Side-chain substitutions in a minibinder directed at an SCP2 domain

The starting design was a helical minibinder of 91 residues, modelled with its second and third helices lying against a largely helical surface of an SCP2 domain-containing protein from Acidimicrobiaceae. The structures and the effect of every substitution were computed, and none was measured.

Target sequence: MGKWLSQEWIDDTKALGGDMPVRPGLGAKINYLVTDGPEGDAQYFWVVEDGRLSDAGLGELEGAELQMTMTYEDARSIQTGSLDANTAFMQGKLKVTGSDMSKLLQLLPITSSPEYRTLETKLAELTEF

Starting binder sequence: NKELEKLEKEFKKYVKKLEELKKKVEKFEDDEVREEFREIVDILIRASKYVKKLLEQGDVEQAENALKHFKKLIDALFELIEEKEEEEENQ

From the binder's second helix, E39 formed a salt bridge with target R23, I40 and I43 together covered target L105, L108, P109 and S112, and A47 and Y50 rested on target M90. From the third helix, N65 hydrogen-bonded to the backbone of target Q91, H69 and L73 met target F89, and A76, L77 and L80 gathered around target L105. Each mutant carried one substitution and was compared with the parent sequence, meaning the best design found up to that point.

The first mutant changed L to K at position 77, and predicted affinity decreased sharply. The leucine had lain against target L105, whereas with lysine the model could not place the binder reliably. There were thus no new contacts to interpret, although burying a charge beside a hydrophobic residue would plausibly be costly.

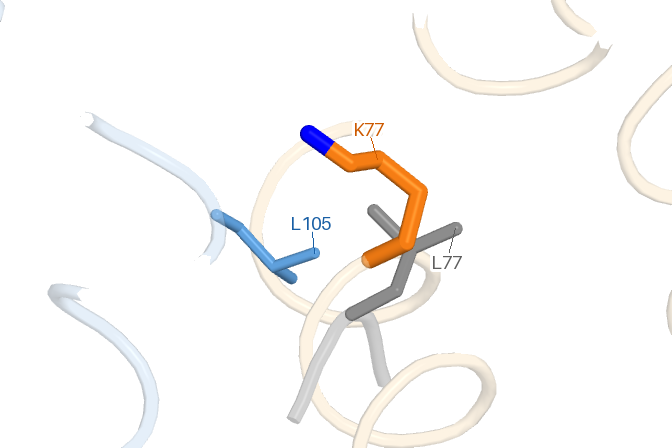
L to K at position 77 beside target L105, with the old side chain in gray, the new one in orange and target residues in blue. Dashes in these pictures mark polar contacts in a single prediction; the description keeps to bonds found in a majority of the models.

With H to T at position 69, the modelled interface deteriorated. Threonine still touched target F89 and M90, as histidine had, but binder N65 lost its hydrogen bond to target Q91, and binder L77 and L80 lost contact with target L105. The short, branched side chain may have altered how the whole third helix was seated.

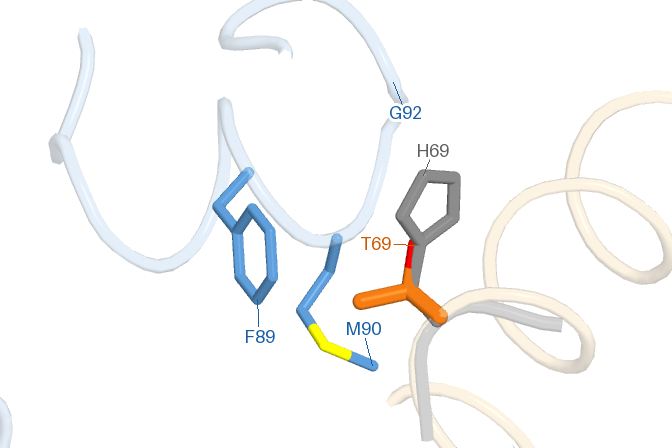
H to T at position 69, with target F89, M90 and G92.

Substituting H to Y at position 69 had a negative predicted effect. The larger ring kept the contacts with target F89 and M90 and reached G92 as well. However, the bond from binder N65 to target Q91 disappeared, as did the contact of binder L80 with target L105, suggesting that the extra bulk was accommodated at the expense of the rest of the helix.

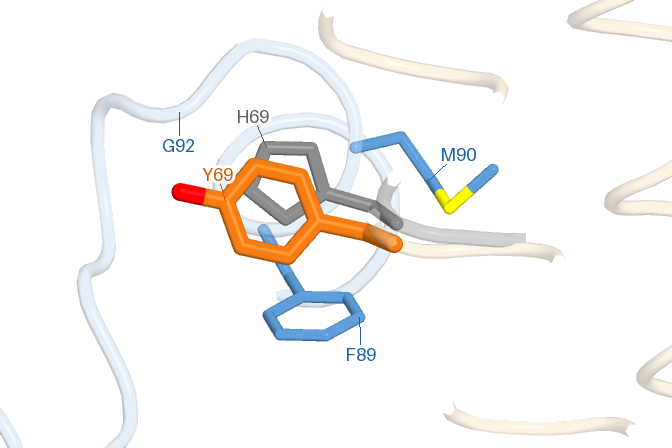
H to Y at position 69, with target F89, M90 and G92.

Changing L to E at position 80 left computed binding essentially unchanged. The leucine had touched target L105, while the glutamate lay against target S102 and hydrogen-bonded to it. A polar contact apparently made up for a hydrophobic one, as can happen at the rim of an interface. The parent sequence was retained.

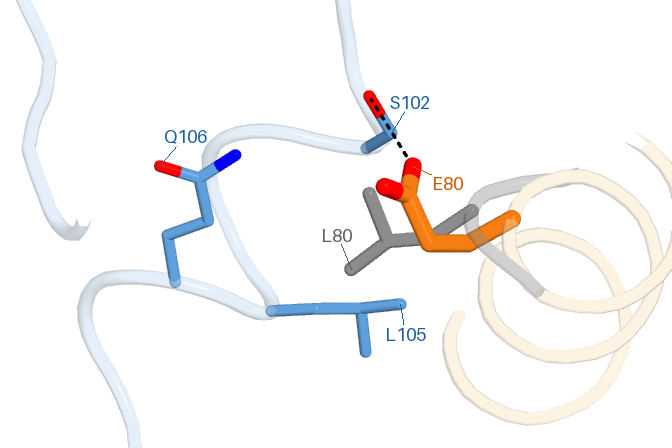
L to E at position 80, with target S102, L105 and Q106.

For L to F at position 73, computed binding went down steeply. Leucine had met only target F89, whereas phenylalanine also touched M90, L104, L105 and L108. The wider contact did not account for the loss, though a rigid ring might have crowded this central hydrophobic patch.

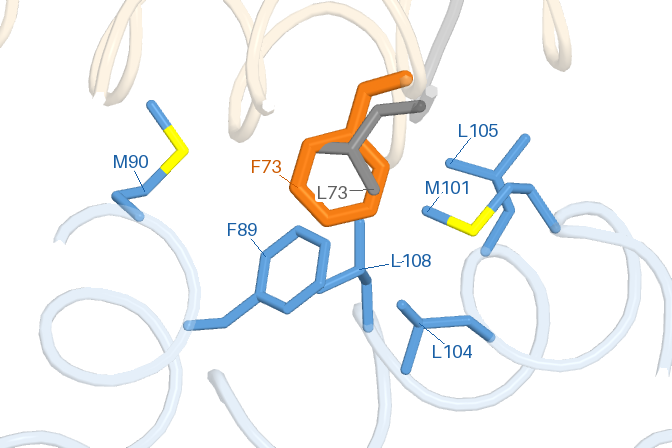
L to F at position 73, with target F89, M90, M101, L104, L105 and L108.

The mutant with E to R at position 36 was predicted to bind about as well as the parent sequence. Glutamate had only grazed P24 and L26 in a target loop, and arginine gained a hydrogen bond to the backbone of P24. Such a bond, made by a flexible side chain in competition with water, may be worth little, and the substitution was not kept.

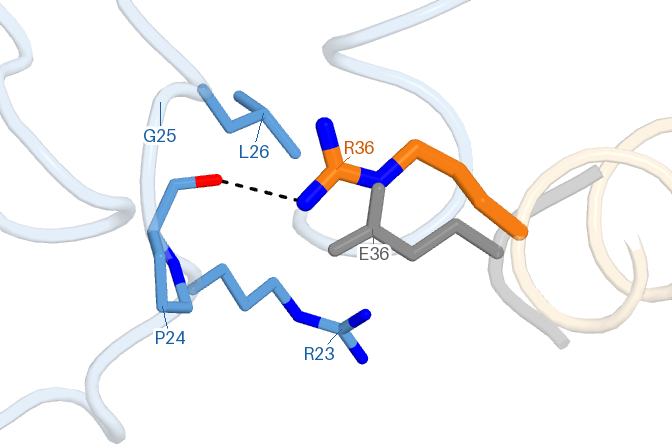
E to R at position 36, with target R23, P24, G25 and L26.

The substitution of I to F at position 40 was expected to hurt. Both side chains sat on target L105 and P109, so the ring found no new partner, and nearby binder I43 lost contact with target S112. The larger residue may have held the second helix slightly away from the target.

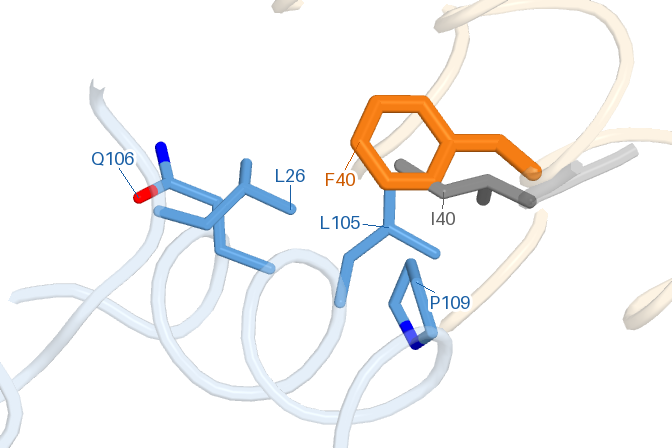
I to F at position 40, with target L26, L105, Q106 and P109.

With H to N at position 69, predicted affinity increased. Asparagine preserved the contacts with target F89 and M90 and added a hydrogen bond to the F89 backbone, while binder A76 came into contact with target M101. Its compact amide seemed to offer a donor at the right distance, something that histidine, threonine and tyrosine had not achieved. This mutant became the parent sequence.

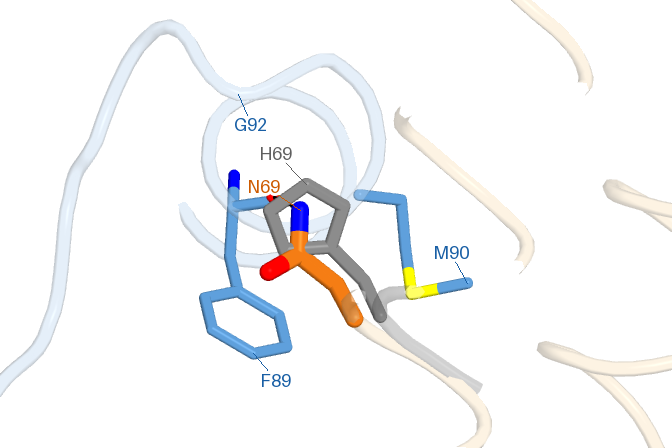
H to N at position 69, with target F89, M90 and G92.

Changing L to V at position 73 had a negative predicted effect. In the new parent sequence the leucine reached both F89 and L104 of the target, but valine reached only F89. Binder F70 gained a contact with target M90, and binder A76 lost its contact with M101. Together with the phenylalanine mutant, this suggested a space closely matched to leucine, which valine underfilled.

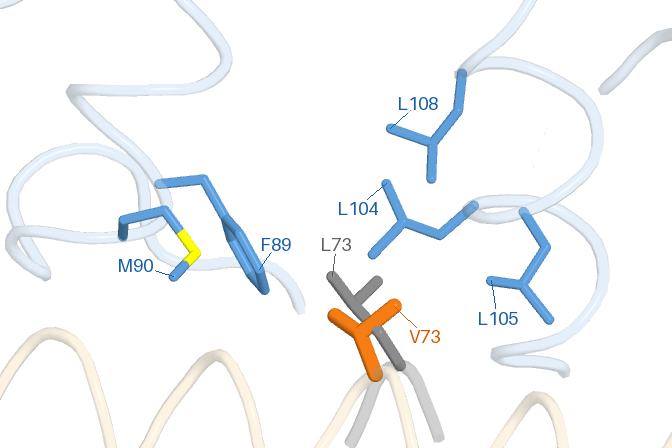
L to V at position 73, with target F89, M90, L104, L105 and L108.

For L to V at position 80, the modelled interface neither improved nor deteriorated appreciably. Leucine now rested on target S102 and L105, which the shorter valine scarcely reached, and binder A76 again parted from target M101. As with glutamate, the result implied that hydrophobic packing from position 80 contributed little. Leucine remained in place.

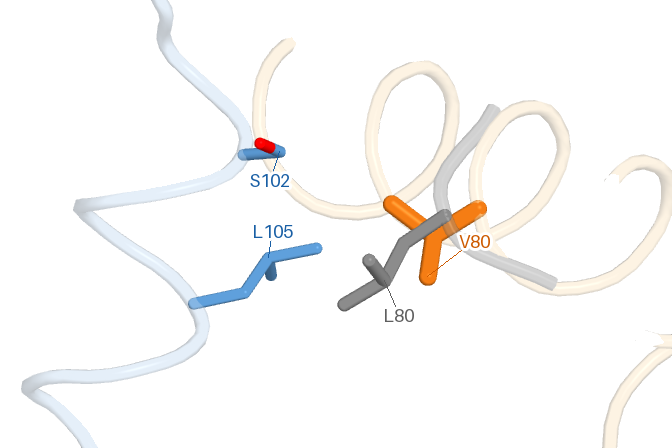
L to V at position 80, with target S102 and L105.

Substituting E to W at position 39 caused a large decrease in predicted affinity. Tryptophan kept the contact with target P109 and added one with S113, but the salt bridge to target R23 was gone. Loss of the charge pair was the likeliest cause, although this mutant could not separate it from the effect of added bulk.

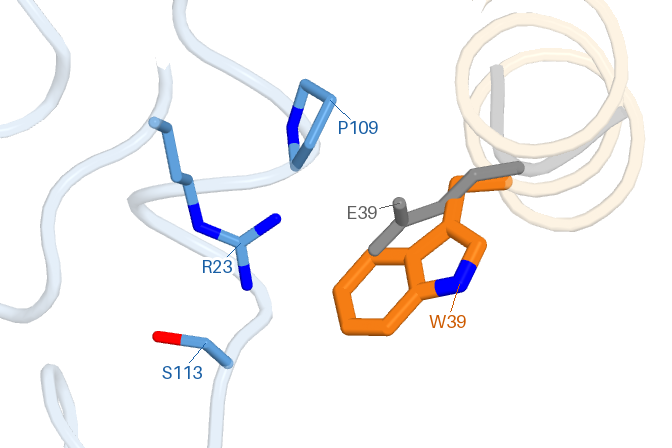
E to W at position 39, with target R23, P109 and S113.

Computed binding went down with F to I at position 70. Isoleucine made firmer contact with target M90, which the phenylalanine had only brushed, but binder N69 no longer packed against M90 and binder A76 left target M101. The phenylalanine may have mattered mainly by holding its neighbours in position.

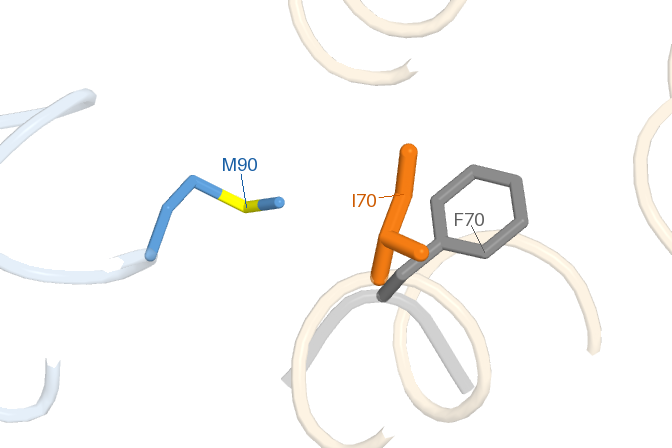
F to I at position 70, with target M90.

The change of A to W at position 76 had a neutral predicted effect. Alanine touched target M101 and L105, and tryptophan extended this to F89 and L104. Elsewhere, binder Y50 gained a contact with target T87, while binder L73 lost its own with L104. The ring seemed partly to take over surface that was already covered, and alanine was retained.

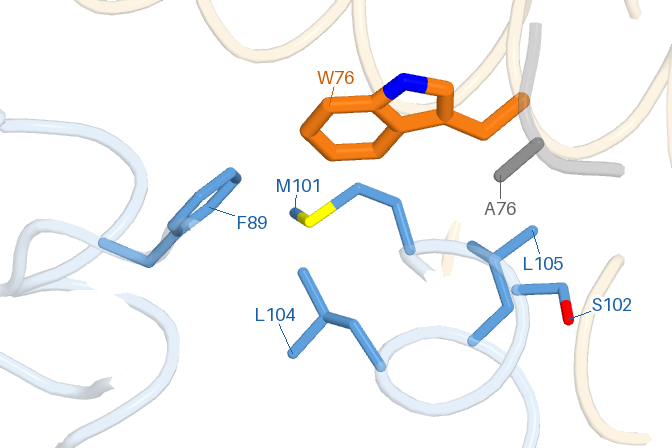
A to W at position 76, with target F89, M101, S102, L104 and L105.

With E to T at position 36, the modelled interface improved. Glutamate had made only glancing contact with target P24, whereas threonine settled against target L26. A short side chain bearing a methyl group probably suited this nonpolar loop residue better than the long, charged glutamate or arginine. The substitution joined N69 in the parent sequence.

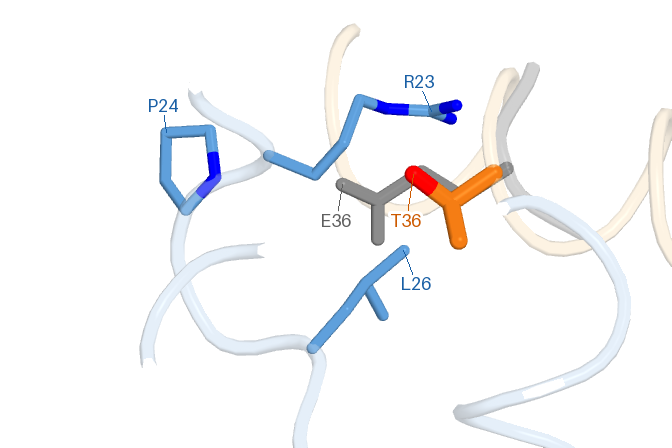
E to T at position 36, with target R23, P24 and L26.

The substitution of N to I at position 65 was expected to help. By this stage the asparagine no longer made its original hydrogen bond and lay only at the fringe of target M90 and Q91. Isoleucine packed against Q91, so the gain plausibly came from exchanging an idle polar group for a nonpolar contact, since even glutamine offers methylene groups to rest on. I65 was carried forward with T36 and N69.

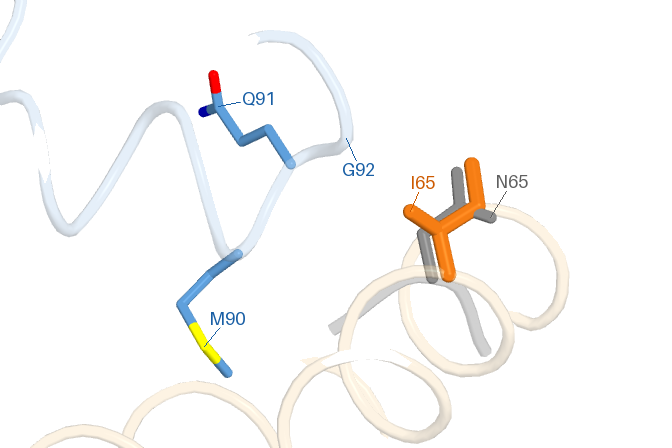
N to I at position 65, with target M90, Q91 and G92.

For N to Y at position 69, predicted affinity decreased. Asparagine had been hydrogen-bonded to the backbone of both F89 and M90 of the target, and tyrosine gave up these bonds while touching F89, M90 and G92. Binder L80 regained contact with target L105, but binder L44 lost it, and binder A76 lost target M101. Tyrosine had now fared poorly in two backgrounds, supporting the inference that backbone bonding mattered more here than surface covered.

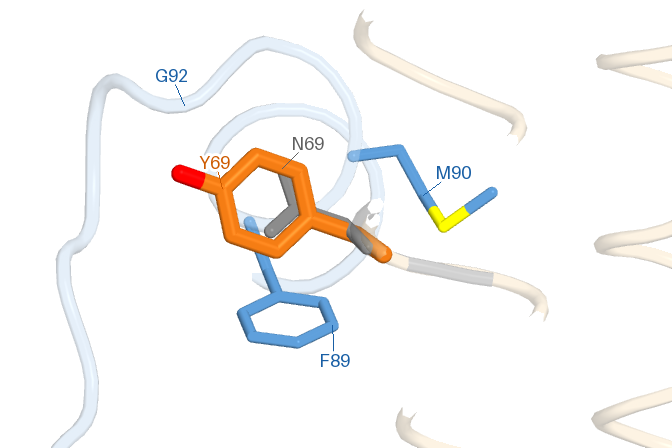
N to Y at position 69, with target F89, M90 and G92.

The best design overall therefore combined H to N at position 69, E to T at position 36 and N to I at position 65. Its predicted binding was far better than that of the starting design, and its interface was modelled with confidence.

Final binder sequence: NKELEKLEKEFKKYVKKLEELKKKVEKFEDDEVRETFREIVDILIRASKYVKKLLEQGDVEQAEIALKNFKKLIDALFELIEEKEEEEENQ

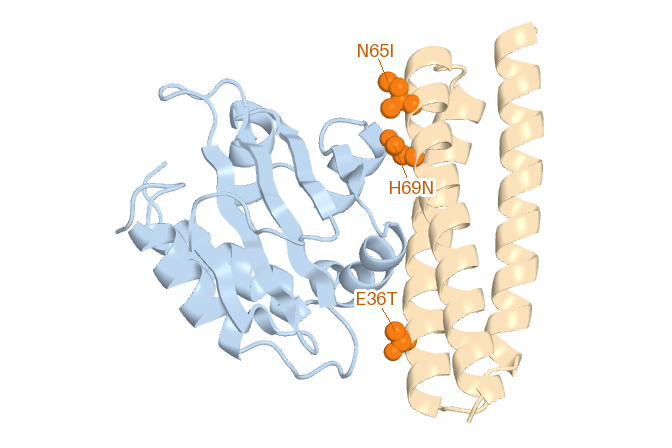
The final complex, with the target in pale blue, the binder in pale orange and the side chains that differed from the start as orange spheres.

Taken together, the predictions favored a hydrophobic core of aliphatic binder residues over target F89, L104, L105 and P109, with isoleucine at position 40 and leucine at positions 73 and 77. Binder I43, L44, A47 and Y50 also lined the interface but were never varied. Around this core, the models favored glutamate at position 39 opposite target R23, asparagine at 69 to bond with the backbone of target F89 and M90, and phenylalanine over isoleucine at 70. At the edges they preferred threonine at 36 against target L26 and isoleucine at 65 against target Q91, while positions 76 and 80 tolerated the alternatives tried. The changes to avoid, on these predictions, were a positive charge at 77, a bulky neutral residue at 39, aromatic rings at 40, 69 or 73, and short branched side chains at 69 or 73.